Designing a minibinder against a 3D domain protein

The surface our binder covers is a patchwork of strands, loops and short helical stretches, rich in arginine and lysine, with tyrosine and isoleucine side chains among the charges. It belongs to a 3D (Asp-Asp-Asp) domain-containing protein from Flavobacteriales.

The target sequence, possibly one domain of the protein: MRLISILLVLFLIACAEEPTPNMKCIMVRASAYNSVPYQTRPGSSGTITAWGDTLVDSIPSIAVSRDLIDSGLTYGTMVKIYGYREKFVVNDKMNRRYRNKIDIHFGKDIRAARKFGIKKGVEICWEVPDSTFRKTLEE

The starting binder, a helical design of 66 residues: SYADDAFDVFEDIRENYPEYSDEADELFEQAIALAEQAIAEGDPEAQDIYNEILYRKYLYDPDDNQ

Nothing here is measured; every structure and binding effect is a computational prediction. Each round makes substitutions in the parent, the best design so far, and is compared with it.

Round 1. A3->T and E11->W both fall in the binder's first helix. The starting design has no reliable placement on the target, so neither old residue has a known partner. Should we consider this variant a downgrade? Result: Yes, a predicted downgrade. Its placement is also uncertain, so contacts cannot tell us why.

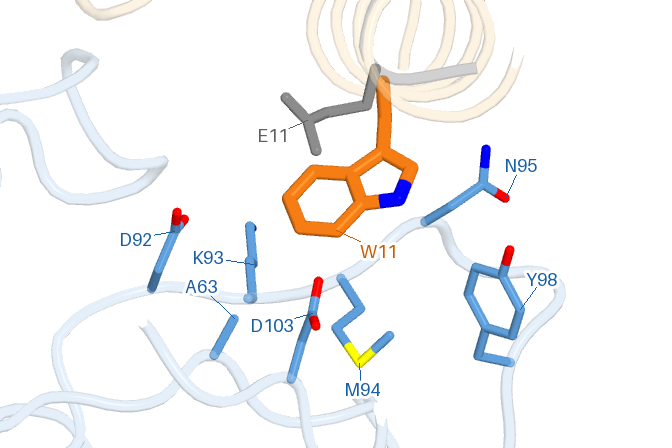
E11->W near target M94, N95 and Y98, with the old binder laid onto the new pose; in all close-ups the old side chain is gray, the new one orange and target residues blue. Only one of the repeated predictions is pictured each time, with dashes for its possible hydrogen bonds; only those that persist from model to model count as bonds in the text.

Round 2. Y55->W enlarges an aromatic residue in the binder's third helix, again with no known partners. Tell me, does this leave binding better or worse? Result: Worse, by prediction. The model still cannot settle on a binding mode, and the cause remains open.

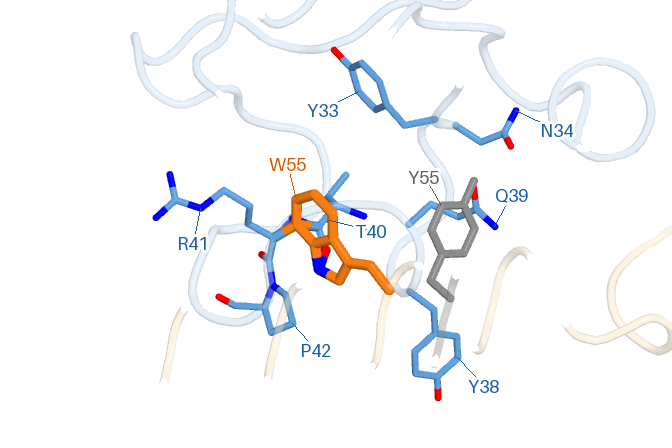
Y55->W with target Y33, N34, Y38 and Q39.

Round 3. E11->R reverses a charge in the first helix, and E52->P puts proline in the third; neither glutamate has contacts we can trust. Is binding lower or higher afterward? Result: Lower, as computed, and still without a dependable pose. Proline tends to disrupt helices and arginine may suit a basic target poorly, but we cannot separate the two effects.

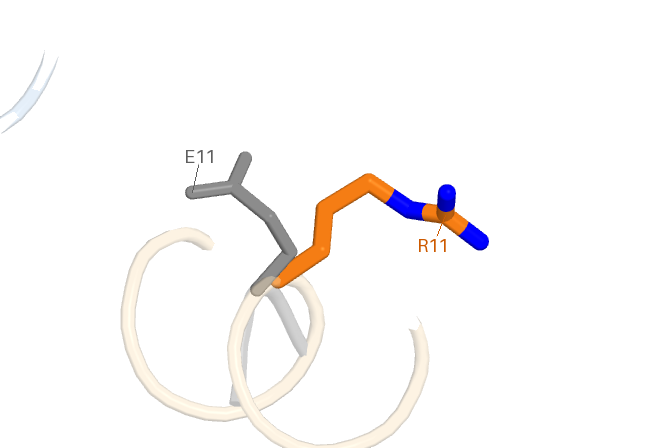
E11->R, with the old binder laid onto the new pose and no target residue close enough to draw.

Round 4. D61->E lengthens an acidic side chain, so far without assigned contacts, in the loop after the third helix. What does this do to the interaction? Result: It tightens the predicted interaction, and this variant becomes the parent. We now have a credible pose. Yet E61 only grazes target R114, too little to explain the gain.

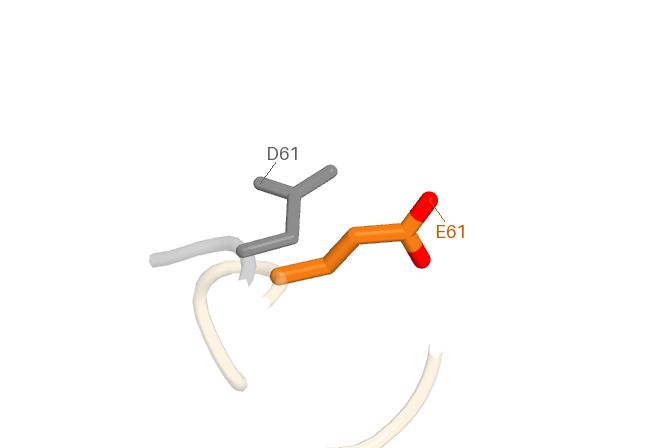
D61->E, with no target residue close enough to draw.

Round 5. E52->D shortens a third-helix glutamate that hydrogen-bonds to target Y98 and rests against it. Is this a downgrade from the parent? Result: Yes, a large predicted downgrade. The pose becomes unreliable. In this particular parent, the extra reach and packing of glutamate may be needed to hold Y98.

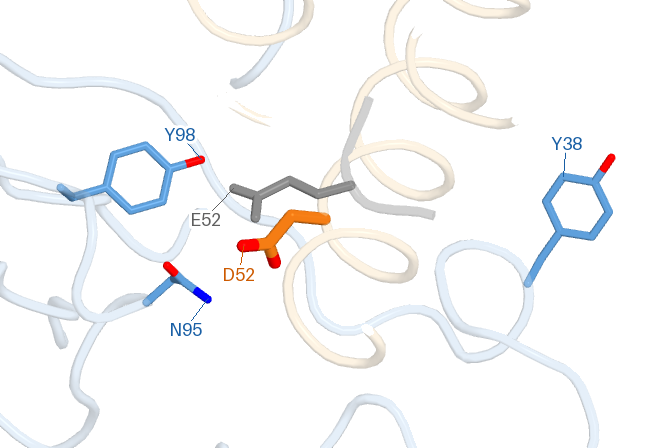
E52->D with target Y38, N95 and Y98.

Round 6. A3->L, D5->E and R14->L all alter the first helix. A3 just brushes target R97, and D5 has no lasting contact. R14 hydrogen-bonds to target S31 and Y98 and lies against I118, but also sits near the positive K101. Does the binder do better or worse? Result: Better in the model, and all three are carried forward. L3 packs against R97, L14 keeps the I118 contact, and E5 has no steady partner. Binder F10 now meets target Y98 and binder Y55 meets Q39, though binder E52 comes near the like-charged D103. Added nonpolar contact and relief of repulsion with K101 plausibly outweigh the lost hydrogen bonds, but no single substitution can take the credit.

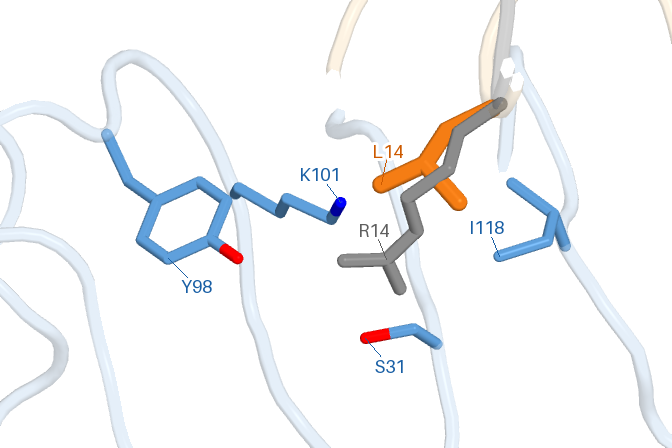
R14->L with target S31, Y98, K101 and I118.

Round 7. Y17->E replaces a binder loop tyrosine that has no persistent contact with the target. Is binding lower or higher? Result: Neither; predicted binding is essentially the same, and we keep the parent. E17 finds no partner either, which probably explains why so different a side chain matters so little.

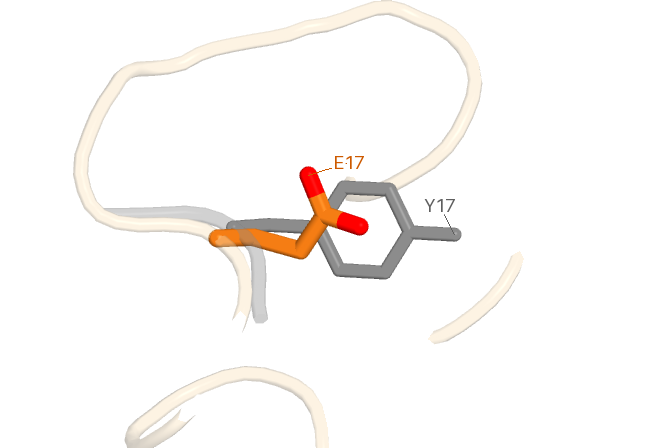
Y17->E, with no target residue close enough to draw.

Round 8. F7->D replaces a first-helix ring that lies against target R97 and Y98. L54->Q changes a third-helix leucine with no steady target contact. Say what the pair does to the interaction. Result: It greatly loosens the modelled interaction, and no trustworthy pose remains. Aspartate cannot supply the broad nonpolar face of phenylalanine, a likely cost. L54 might also support the binder's own fold, so either change could contribute.

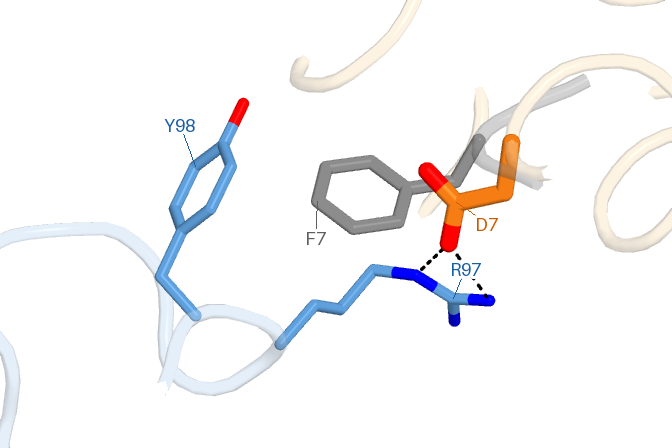
F7->D with target R97 and Y98.

Round 9. L54->A and L59->S shrink two leucines in the third helix. L54 makes no regular contact with the target, while L59 leans on target R114. Should we call this a downgrade? Result: Yes, and the computed drop is large. The binder loses its defined placement. Serine probably gives up packing against the hydrocarbon stem of R114, although L54 changes too, as in round 8, and may share the blame.

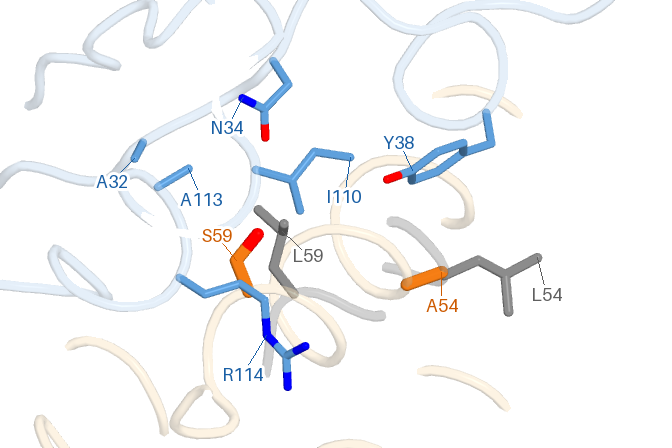
L59->S and L54->A with target N34, Y38, I110, A113 and R114.

Round 10. Y55->D comes with two loop substitutions, E61->D and D63->S. Y55 packs against target Y33, Y38 and Q39 and hydrogen-bonds to both the backbone and side chain of N34. E61 grazes target R114, while D63 packs against it and forms a salt bridge. Is the binder left better or worse off? Result: Worse, the model says. D55 keeps only Q39, D61 still just skims R114, and S63 has no steady contact, though binder N65 gains a hydrogen bond to R114. The losses at 55 and 63 are the likelier causes.

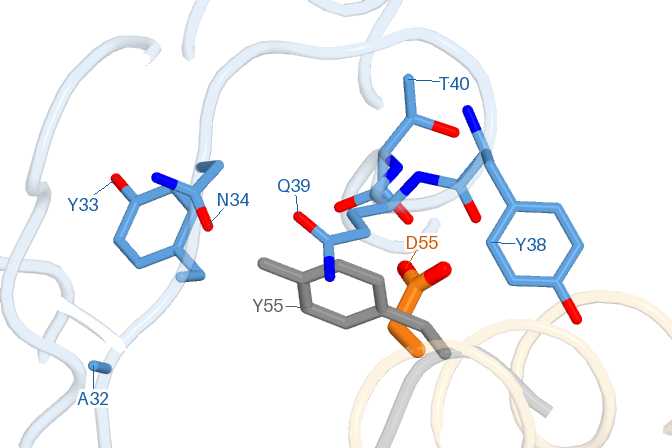
Y55->D with target Y33, N34, Y38 and Q39.

Round 11. R56->W replaces a third-helix arginine that hydrogen-bonds to the backbone of target A32 and forms a salt bridge with D103. Is binding lower or higher? Result: Much lower, by prediction, with no convincing pose left. A rigid, bulky ring presumably cannot reach the polar groups that a flexible arginine can.

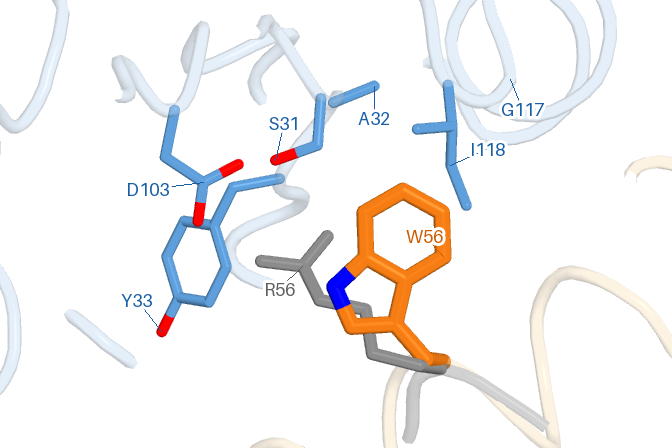
R56->W with target A32, D103, G117 and I118.

Round 12. L3->Y changes the leucine resting on target R97, and Y55->M changes the tyrosine that engages Y33, N34, Y38 and Q39. What happens to the interaction? Result: It loosens in the model. The binder shifts, and Y3 packs against target R96 and hydrogen-bonds to its backbone. M55 keeps Y33 and Y38 but loses N34 and Q39. Binder D8, D43 and E45 gain salt bridges to target R97, R96 and R66, respectively, while binder F10 and E11 leave Y98 and binder E15 loses its backbone hydrogen bond with K120. The new charge pairs apparently cannot repay those losses.

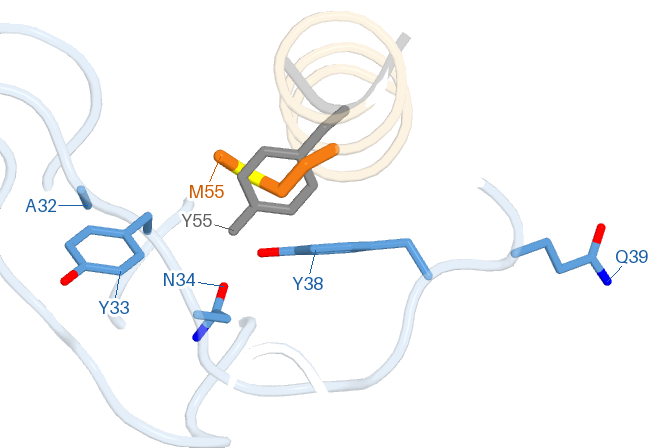
Y55->M with target Y33, N34, Y38 and Q39.

Round 13. E52->D and Y55->Q come together in the third helix. E52 hydrogen-bonds to and packs against target Y98, close to the like-charged D103; Y55 still engages Y33, N34, Y38 and Q39. Should this variant count as a downgrade? Result: No, a predicted upgrade, and both substitutions enter the parent. D52 keeps the Y98 hydrogen bond without crowding D103, and Q55 keeps Y33 and the N34 backbone. Binder R56 trades its D103 salt bridge for the G117 backbone and I118, which binder P18 also reaches. Binder E11 and I49 lose their packing on Y98 and R97, respectively. E52->D alone fares badly in round 5, so its value seems to depend on context, perhaps on Q55 or the round 6 changes.

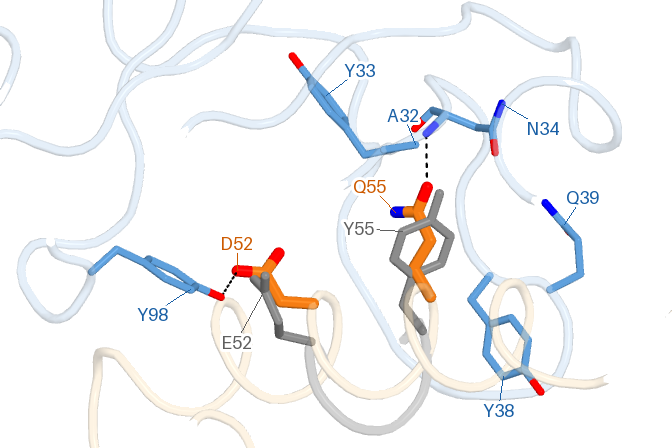
Y55->Q and E52->D with target Y33, N34, Y38, Q39 and Y98.

Round 14. L3->E puts a negative charge in place of the leucine lying against target R97. Tell me, better or worse? Result: Far worse, as computed, and the pose is no longer dependable. We might expect a salt bridge, but this position seems to need nonpolar contact with the arginine's stem more than a partner for its charge.

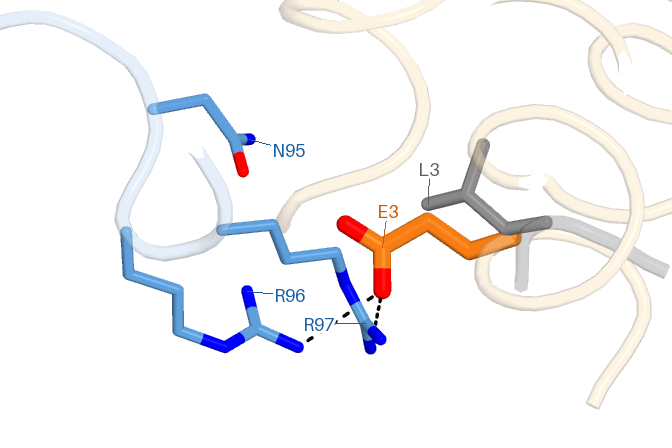
L3->E with target N95, R96 and R97.

Round 15. E61->D shortens the loop residue that grazes target R114, restoring the starting aspartate. Is binding lower or higher? Result: Much higher, by prediction, and this becomes the parent. D61 itself still hardly reaches R114, but binder D64 gains packing and a backbone hydrogen bond there. Position 61 may act by shaping the loop, and since round 4 favors the opposite change, its effect appears to depend on the rest of the binder.

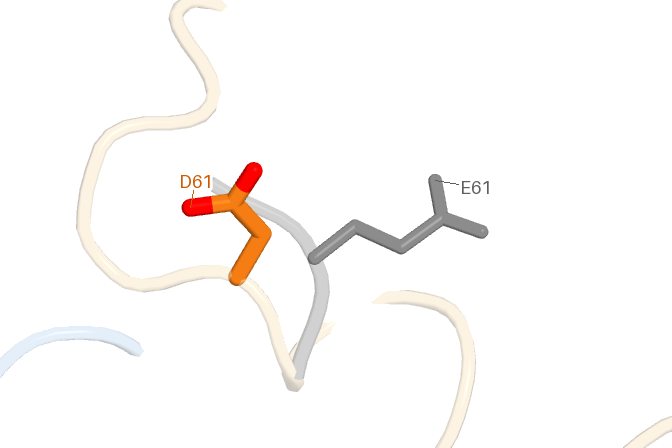
E61->D, with no target residue close enough to draw.

Round 16. F10->W, D52->E and D61->E each enlarge a side chain. F10 packs against target Y98, D52 hydrogen-bonds to it, and D61 skims R114. Say what this does to the interaction. Result: It sharply loosens the predicted interaction. W10 and E52 each pack against Y98 and hydrogen-bond to it, while E61 remains marginal. Binder L14, I49 and R56 gain packing on target K101, Y98 and G117, respectively. However, binder P18 loses K120, and R114 loses both the packing of binder Y58 and the backbone hydrogen bond with D64. Undoing round 15 may account for much of the drop, though the three substitutions are not separated here.

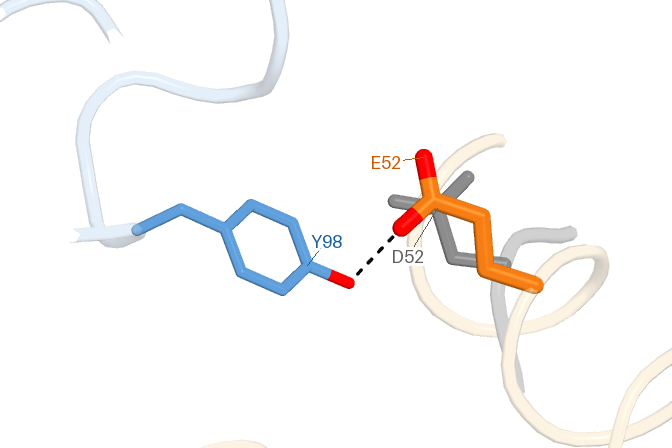
D52->E with target Y98.

The best design is the one from round 15, predicted to bind far better than the start and with a confidently modelled interface. It carries A3->L, D5->E, R14->L, E52->D and Y55->Q, with position 61 back at aspartate.

Its sequence: SYLDEAFDVFEDILENYPEYSDEADELFEQAIALAEQAIAEGDPEAQDIYNDILQRKYLYDPDDNQ

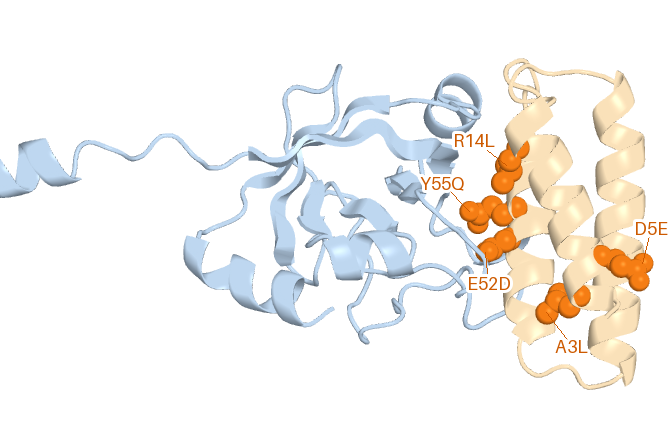
The final complex, with the target pale blue, the binder pale orange and side chains that differ from the start as orange spheres.

So what does this target want? The predictions favor nonpolar side chains along the binder's first helix: L3 and F7 against target R97, F7 and F10 against Y98, and L14, with the nearby P18, against I118. Acidic residues border that strip, with binder D4 and E45 pairing with target R97, E45 also with R96, and E11 and E15 with R29.

On the third helix, they favor hydrogen-bonding side chains: D52 for target Y98, together with Q55 for the N34 backbone, and a long, flexible R56 for the G117 backbone. Binder Y58 and L59 supply bulk against target R114, which the binder's tail also holds through D64 and Q66, apparently helped by aspartate at 61.

The predictions argue against a charge at 3 and tryptophan at 56 and, less firmly because other substitutions accompany them, against small polar residues at 7 and 59, loss of L54, and aspartate or methionine at 55. Avoid assuming that an arginine-rich surface welcomes an acid anywhere, or that a substitution at 52 or 61 will behave the same way in a different parent.